# Editing a minibinder against an XRE family transcriptional regulator

How does a small protein hold a surface that is both oily and charged? This site on an XRE family transcriptional regulator mixes hydrophobic side chains, which tend to hide from water, with arginines and lysines, which need water or a polar partner.

The target sequence: MDSASELRERVKTMRRSAMAAALRNINLHVFKSKASAKQLSEYVADRLEVEPIEVRLWLIGEGVPESHVAGLLAVLNENSVWARHQLLPSERLAKAYEEDLYA

The starting binder, 69 residues long: SEEEEKGLTKDELYAYKMDLMFDATTAEDVIKLGYEIAALIDSPEDAAKMIALARFVATIFMTPEELQQ

The predicted pose of the binder on its target:
């Protein structure tokens, strides 16, 4: 596996972990830590006007897509203080990944 | 249930267990189902990825103390 592939896999893992942390935060503050991943996905999906399956795919895939990061931040920030870099970890790593796609 | 699992194809059983995993409300049940799903996956590398994925999903239910373990 070359260096670019290793970076991409690392970024994916970091973003997936951030998505799990985001859902854990919502579970804590909105559901008193009693919601399932399905219930959390439905809650987020309703707020972001996407299908619940999309949110589940974010959790088991590559985290929140850039097109939905602002919406997810809005949901999180009703009860917390989150910044974009916490959902898209390491601006430098995300920027390096994006430069590979758009160079 | 065991009765619902009888007669399912491997693909149907995978989908059923994925649904059960997403309905779970504890880290223990998520991880248990993750291992059951991994057992349905032919590729050892993909089975290992499924287990790792289940552990990420399970963190939704973990306390800060549990996350440090």
């Amino acid at each position: 596996m070359d260096s670019a592939s290793e970076l991409r896999e690392r970024v994916k893992t970091m973003r997936r972990s951030a998505m799990a942390a985001a859902l854990r935060n919502i579970n804590l503050h909105v559901f008193k830590s009693k919601a399932s991943a399905k219930q959390l996905s439905e809650y987020v999906a309703d707020r972001l006007e996407v299908e619940p399956i999309e949110v589940r795919l974010w959790l088991i895939g590559e985290g929140v897509p850039e097109s939905h990061v602002a919406g997810l931040l809005a949901v999180l920030n009703e009860n917390s203080v989150w910044a974009r870099h916490q959902l898209l970890p390491s601006e430098r790593l995300a920027k390096a990944y994006e430069e590979d796609l758009y160079a | 249930s065991e009765e619902e699992e009888k007669g399912l194809t491997k693909d149907e059983l995978y989908a059923y267990k994925m649904d059960l995993m997403f309905d779970a409300t504890t880290a223990e049940d998520v991880i248990k189902l993750g291992y059951e799903i991994a057992a349905l996956i032919d590729s050892p590398e993909d089975a290992a990825k499924m287990i790792a994925l289940a552990r990420f999903v399970a963190t939704i239910f973990m306390t800060p103390e549990e996350l440090q373990q």

Every effect on binding described here, like every structure, comes from computation rather than experiment. Each design is made from the best one so far, called the reference, and is compared with it.

## Ile60Trp

Q: Binder Ile60, in helix 3, rests against target Ala20, Leu23 and Leu59. With Ile60Trp, does the binder hold the target better or worse than the reference does?

A: Worse, by prediction, so the reference stands. The binder cannot be placed reliably on the target, perhaps because the double ring is too bulky here.

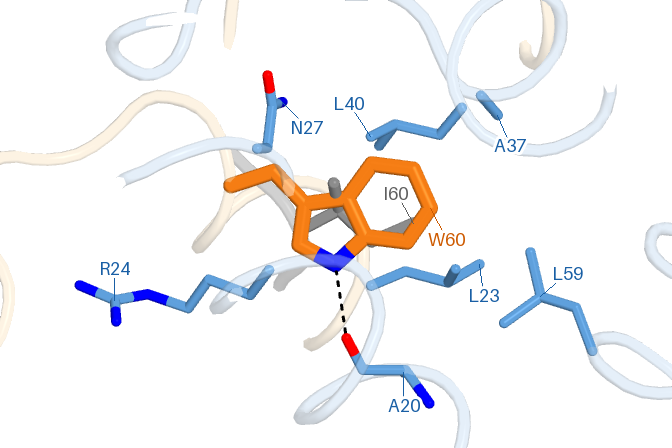
Ile60Trp near target Ala20, Leu23 and Leu59, with the old side chain gray, the new one orange and target residues blue. Each close-up shows one of several predicted models, with close polar atoms joined by dashes; the discussion ignores those that don't recur across predictions.

## Asp23Tyr

Q: Binder Asp23, in helix 1, only grazes target Ser36 and Lys38. With Asp23Tyr, would the binder hold on more firmly?

A: No, the predicted hold is far weaker, and the edit is dropped. No dependable bound arrangement emerges. A large ring may crowd this stretch of the target.

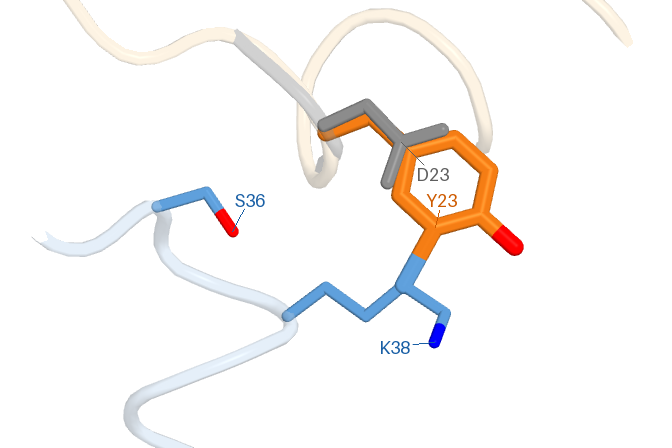
Asp23Tyr beside target Ser36 and Lys38.

## Asp23Ser

Q: Could Asp23Ser, shrinking that same aspartate beside target Ser36 and Lys38, cost the binder some grip?

A: No, the modelled grip tightens, and this design becomes the reference. Serine still only brushes those residues, but binder Asp19 gains a salt bridge to target Lys38. A small, neutral neighbor may let that pair form.

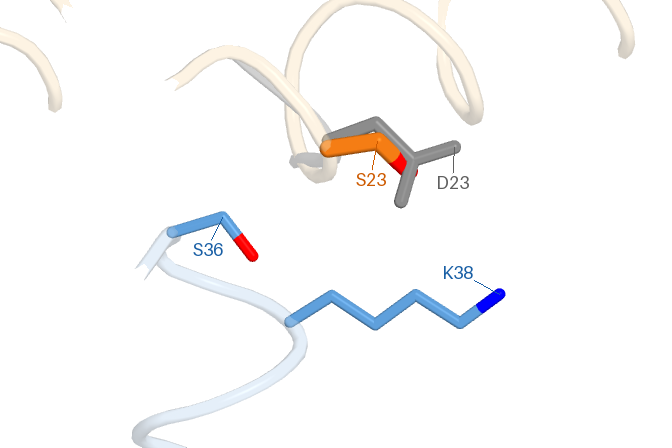
Asp23Ser beside target Ser36 and Lys38.

## Phe56Asn

Q: Binder Phe56, in helix 3, lies against target Arg16, Ser17, Ala20 and Leu59. Does the Phe56Asn design bind better or worse than the reference?

A: Far better, as computed, and Asn56 joins Ser23 in the reference. Asparagine stays against target Arg16 and hydrogen bonds to its backbone and to Ser17, while binder Val57 now meets target Leu59. A compact amide probably suits this polar patch better than an oily ring.

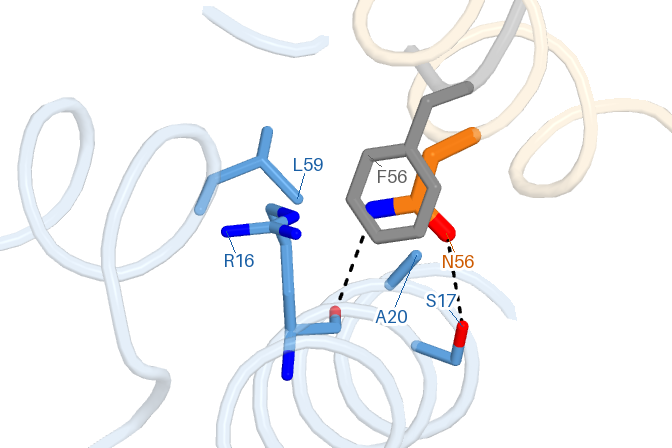
Phe56Asn with target Arg16, Ser17, Ala20 and Leu59.

## Asp19Lys

Q: Binder Asp19, in helix 1, forms the salt bridge to target Lys38. Would Asp19Lys give a firmer hold?

A: No, the expected hold is about the same, and Asp19 stays. Lysine finds no lasting partner on the target, which suggests that the lost bridge contributes little on balance.

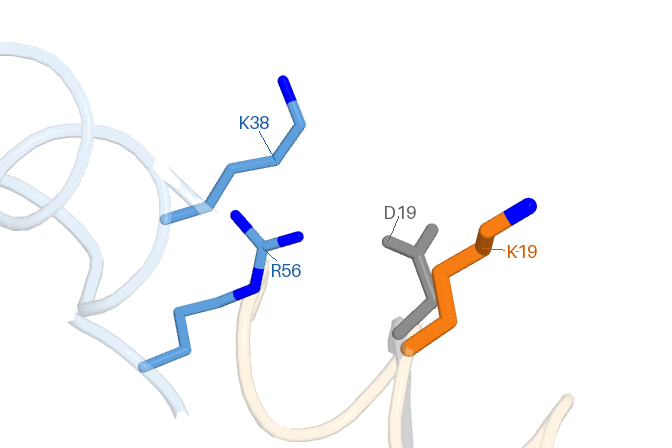
Asp19Lys near target Lys38 and Arg56.

## Phe22Asp

Q: Binder Phe22, in helix 1, touches target Ala37, Arg56 and Ile60, and hydrogen bonds backbone to backbone with Ala37 and Lys38. Could Phe22Asp loosen the grip?

A: No, the predicted grip is much as before, and the reference stands. Aspartate keeps those backbone bonds, adds one to target Ser36 and forms a salt bridge with Arg56, while binder Asp19 loses its bridge. Polar gains may offset the lost packing.

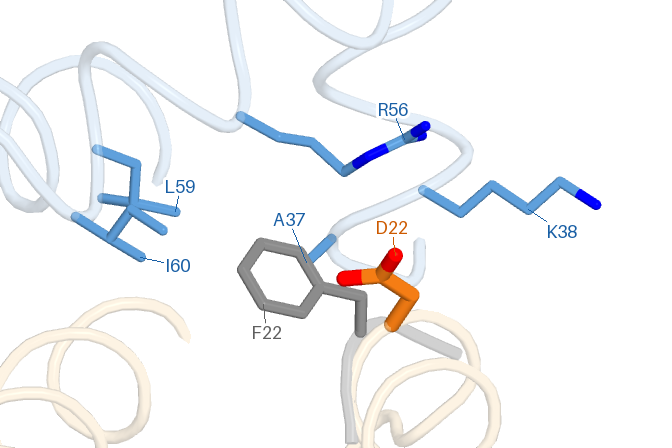
Phe22Asp with target Ala37, Lys38 and Arg56.

## Ile60Leu

Q: In the reference, binder Ile60 now contacts target Ala20, Leu23 and Asn27. Does Ile60Leu leave the binder with a better or a worse hold on the target?

A: Neither; computed binding is about equal, so isoleucine stays. Leucine touches target Ala20, Leu23, Arg24, Ala37 and Leu40, and its backbone bonds to Asn27. Binder Thr25 and Asn56 lose contacts, possibly cancelling the gain.

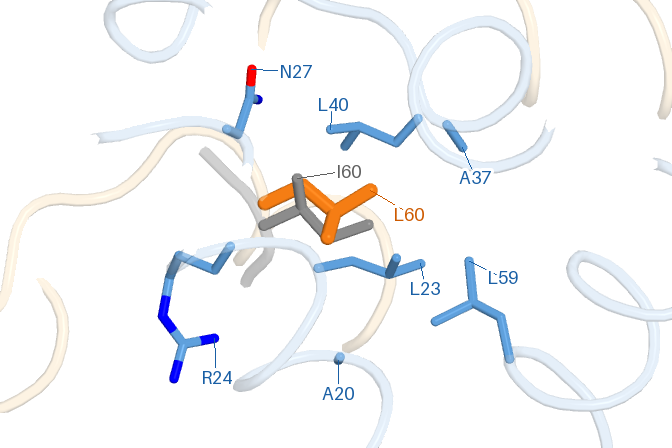
Ile60Leu among target Ala20, Leu23, Arg24, Asn27 and Leu40.

## Ala24Leu

Q: Binder Ala24, in a loop, hardly reaches target Ser36 and Ala37. Would the binder hold more firmly with Ala24Leu?

A: No, about as firmly in the model, and the edit is left behind. Leucine also just skims those residues, so its extra carbons apparently find little to cover.

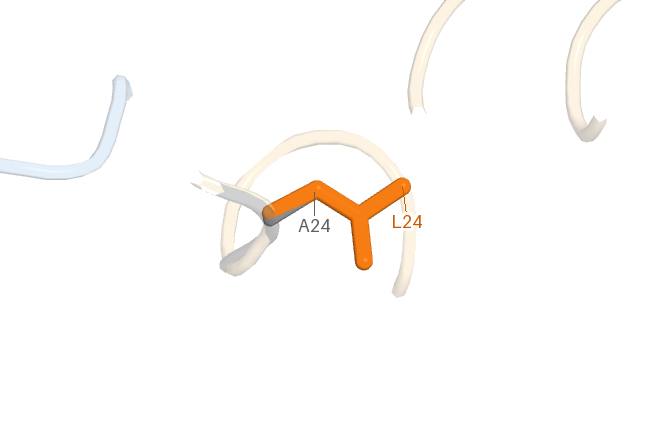
Ala24Leu, with no target residue close enough to be drawn.

## Ile60Thr

Q: Could Ile60Thr, replacing the binder isoleucine that lies against target Ala20, Leu23 and Asn27, cost some grip?

A: Yes, the predicted grip loosens, and the reference stands. Threonine touches target Ala20 and Leu40 and bonds through its backbone to Asn27, but loses Leu23. A shorter, polar side chain probably fills this hydrophobic patch poorly.

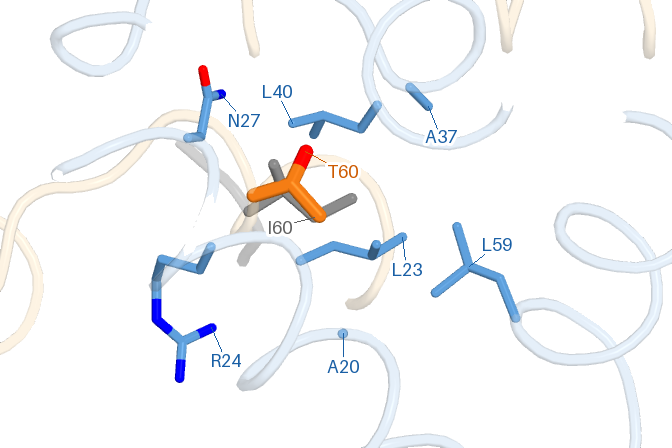
Ile60Thr near target Ala20, Leu23, Asn27 and Leu40.

## Phe61Leu

Q: Binder Phe61, in helix 3, leans on target Ser36. Does Phe61Leu improve binding or weaken it?

A: Neither; modelled binding is similar, and Phe61 stays. Leucine makes only glancing contact with target Asn27, Ala35 and Ser36, while binder Ile60 gains contacts and Asn56 loses some. The ring seems dispensable.

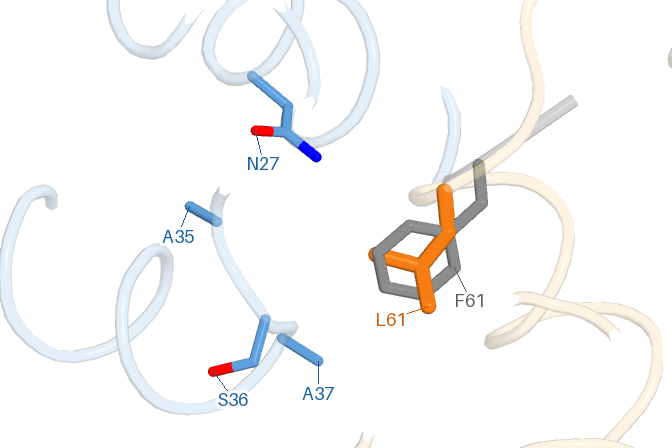
Phe61Leu near target Asn27, Ala35 and Ser36.

## Ile60Val

Q: Ile60Val trims one carbon from the binder side chain facing target Ala20, Leu23 and Asn27. Would the hold be firmer?

A: No, it is predicted to be less firm, so isoleucine remains. Valine keeps target Ala20 and makes a backbone bond to Asn27, but misses Leu23. Since valine is hydrophobic too, length appears to matter here.

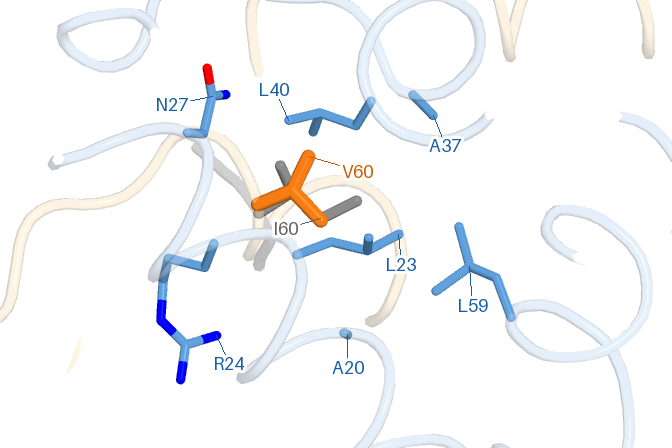
Ile60Val near target Ala20, Leu23 and Asn27.

## Ile60Thr and Leu67Asn

Q: Binder Ile60 meets target Ala20, Leu23 and Asn27, and binder Leu67, in helix 4, rests on target Arg24. Could Ile60Thr with Leu67Asn weaken the grip?

A: Yes, the computed grip loosens greatly, and neither edit is kept. Threonine again loses target Leu23, while asparagine still touches Arg24. Ile60Thr alone costs less, so Leu67Asn likely adds harm, perhaps because leucine better suits the arginine's carbon chain.

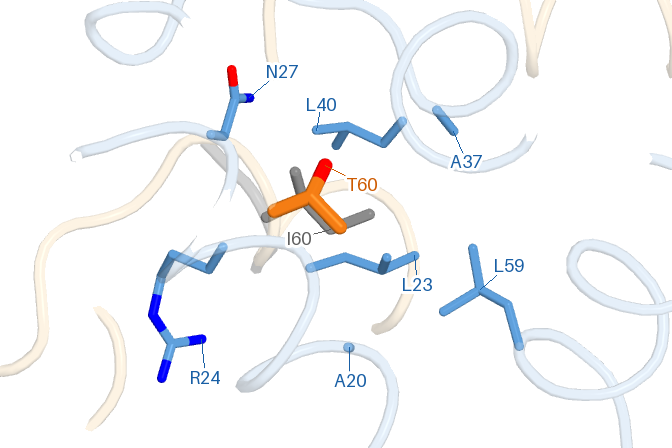
Ile60Thr among target Ala20, Leu23, Arg24 and Leu40.

## Phe61Val

Q: Phe61Val removes the binder ring that leans on target Ser36. Does this design bind better or worse than the reference?

A: Neither; predicted binding is about level, and the reference is unchanged. Valine still contacts Ser36, again suggesting that a smaller hydrophobic residue is enough.

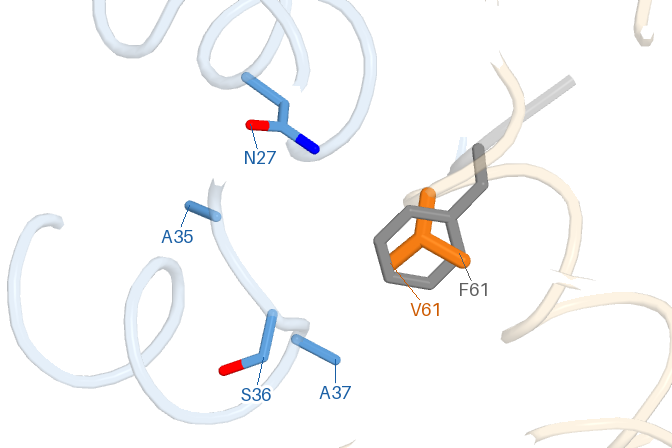
Phe61Val near target Ala35, Ser36 and Ala37.

## Ile60Lys and Leu67Glu

Q: Binder Ile60 sits against target Ala20, Leu23 and Asn27, and binder Leu67 against target Arg24. Would Ile60Lys with Leu67Glu hold more firmly?

A: No, far less firmly by prediction, and both are discarded. No trustworthy placement is found, so contacts cannot explain the loss. Burying lysine's charge is a plausible cost, but neither edit is tested alone.

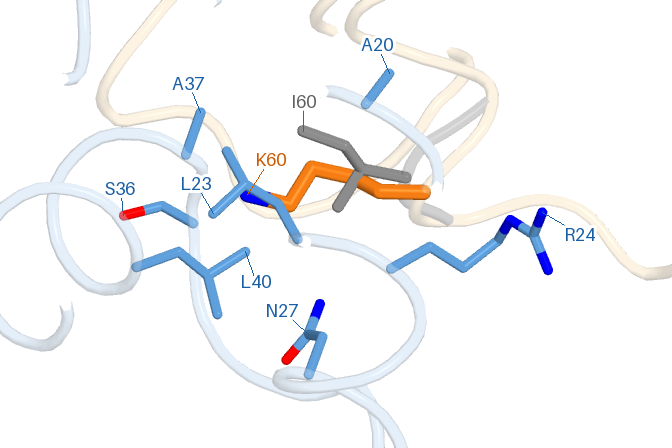
Ile60Lys, laid onto the earlier design's pose, near target Ala20, Leu23 and Asn27.

## Ile60Leu and Phe61Tyr

Q: Binder Ile60 touches target Ala20, Leu23 and Asn27, and its neighbor Phe61 touches target Ser36. Could Ile60Leu with Phe61Tyr cost some grip?

A: Yes, the modelled grip loosens, and the reference stands. Leucine again packs broadly, and tyrosine keeps Ser36 while hydrogen bonding to the backbone of target Ala37. Binder Phe22 no longer packs against that alanine. Ile60Leu alone is neutral, which points to tyrosine or the pairing, possibly through crowding.

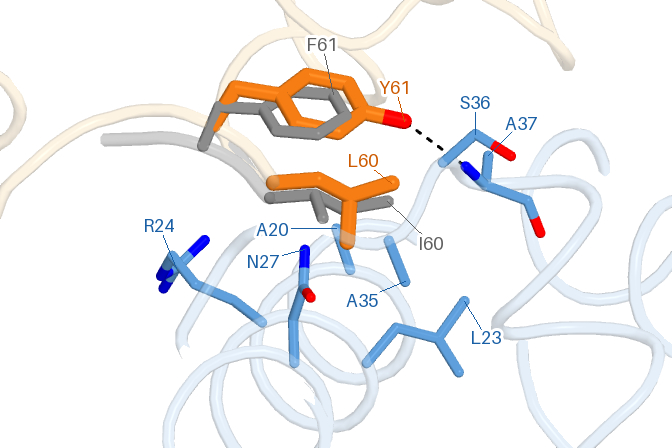
Ile60Leu and Phe61Tyr with target Ala20, Leu23, Ser36 and Ala37.

## Phe22Trp and Tyr35Lys

Q: Binder Phe22 touches target Ala37, Arg56 and Ile60 and bonds to the backbone of Ala37 and Lys38. Binder Tyr35, in helix 2, has no consistent target contact. With Phe22Trp and Tyr35Lys, does the binder hold the target better or worse than the reference does?

A: Better, as predicted, and both edits enter the reference. Tryptophan keeps the backbone bonds and lies against target Ala37, Arg56 and Leu59, while binder Lys35 finds no steady partner. Binder Val57 loses target Leu59, and binder Asn56 its bond to target Ser17. The broader ring may help, but the two edits' effects cannot be separated.

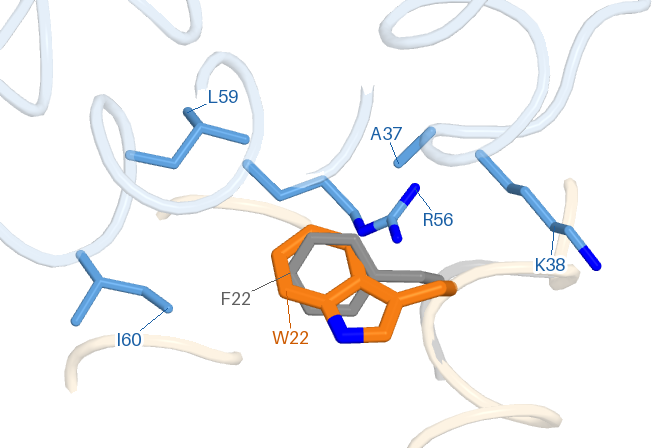
Phe22Trp with target Ala37, Lys38, Arg56 and Leu59.

## The resulting design

The best design carries Phe22Trp, Asp23Ser, Tyr35Lys and Phe56Asn, and is predicted to bind far better than the start.

Its sequence: SEEEEKGLTKDELYAYKMDLMWSATTAEDVIKLGKEIAALIDSPEDAAKMIALARNVATIFMTPEELQQ

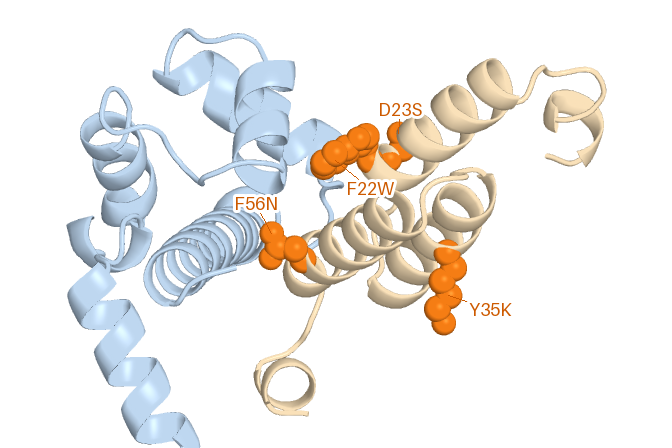
The whole final complex, with the target pale blue, the binder pale orange and side chains that differ from the start as orange spheres.

## What this target wants from a binder

The predictions favor two main points of attachment. In the first, binder helix 3 presents isoleucine or leucine at position 60, long enough to reach target Leu23, and a small polar asparagine at 56 to bond with the backbone of target Arg16. Binder Leu53 and Thr59 add contacts, though neither is varied, and leucine at 67 appears to suit target Arg24.

In the second, binder position 22 pairs its backbone with target Ala37 and Lys38. Phenylalanine and aspartate do about equally well there, and tryptophan does better in company with binder Lys35. Position 23 favors a small, neutral serine.

The predictions argue against tyrosine at binder position 23, phenylalanine at 56, and shorter or much bulkier residues at 60. Paired edits also caution against lysine at 60, polar residues at 67 and tyrosine at 61. Positions 19 and 24 look tolerant, as does 61 with smaller hydrophobic residues. Across these designs, matching size and polarity to each patch seems to matter more than simply adding contacts.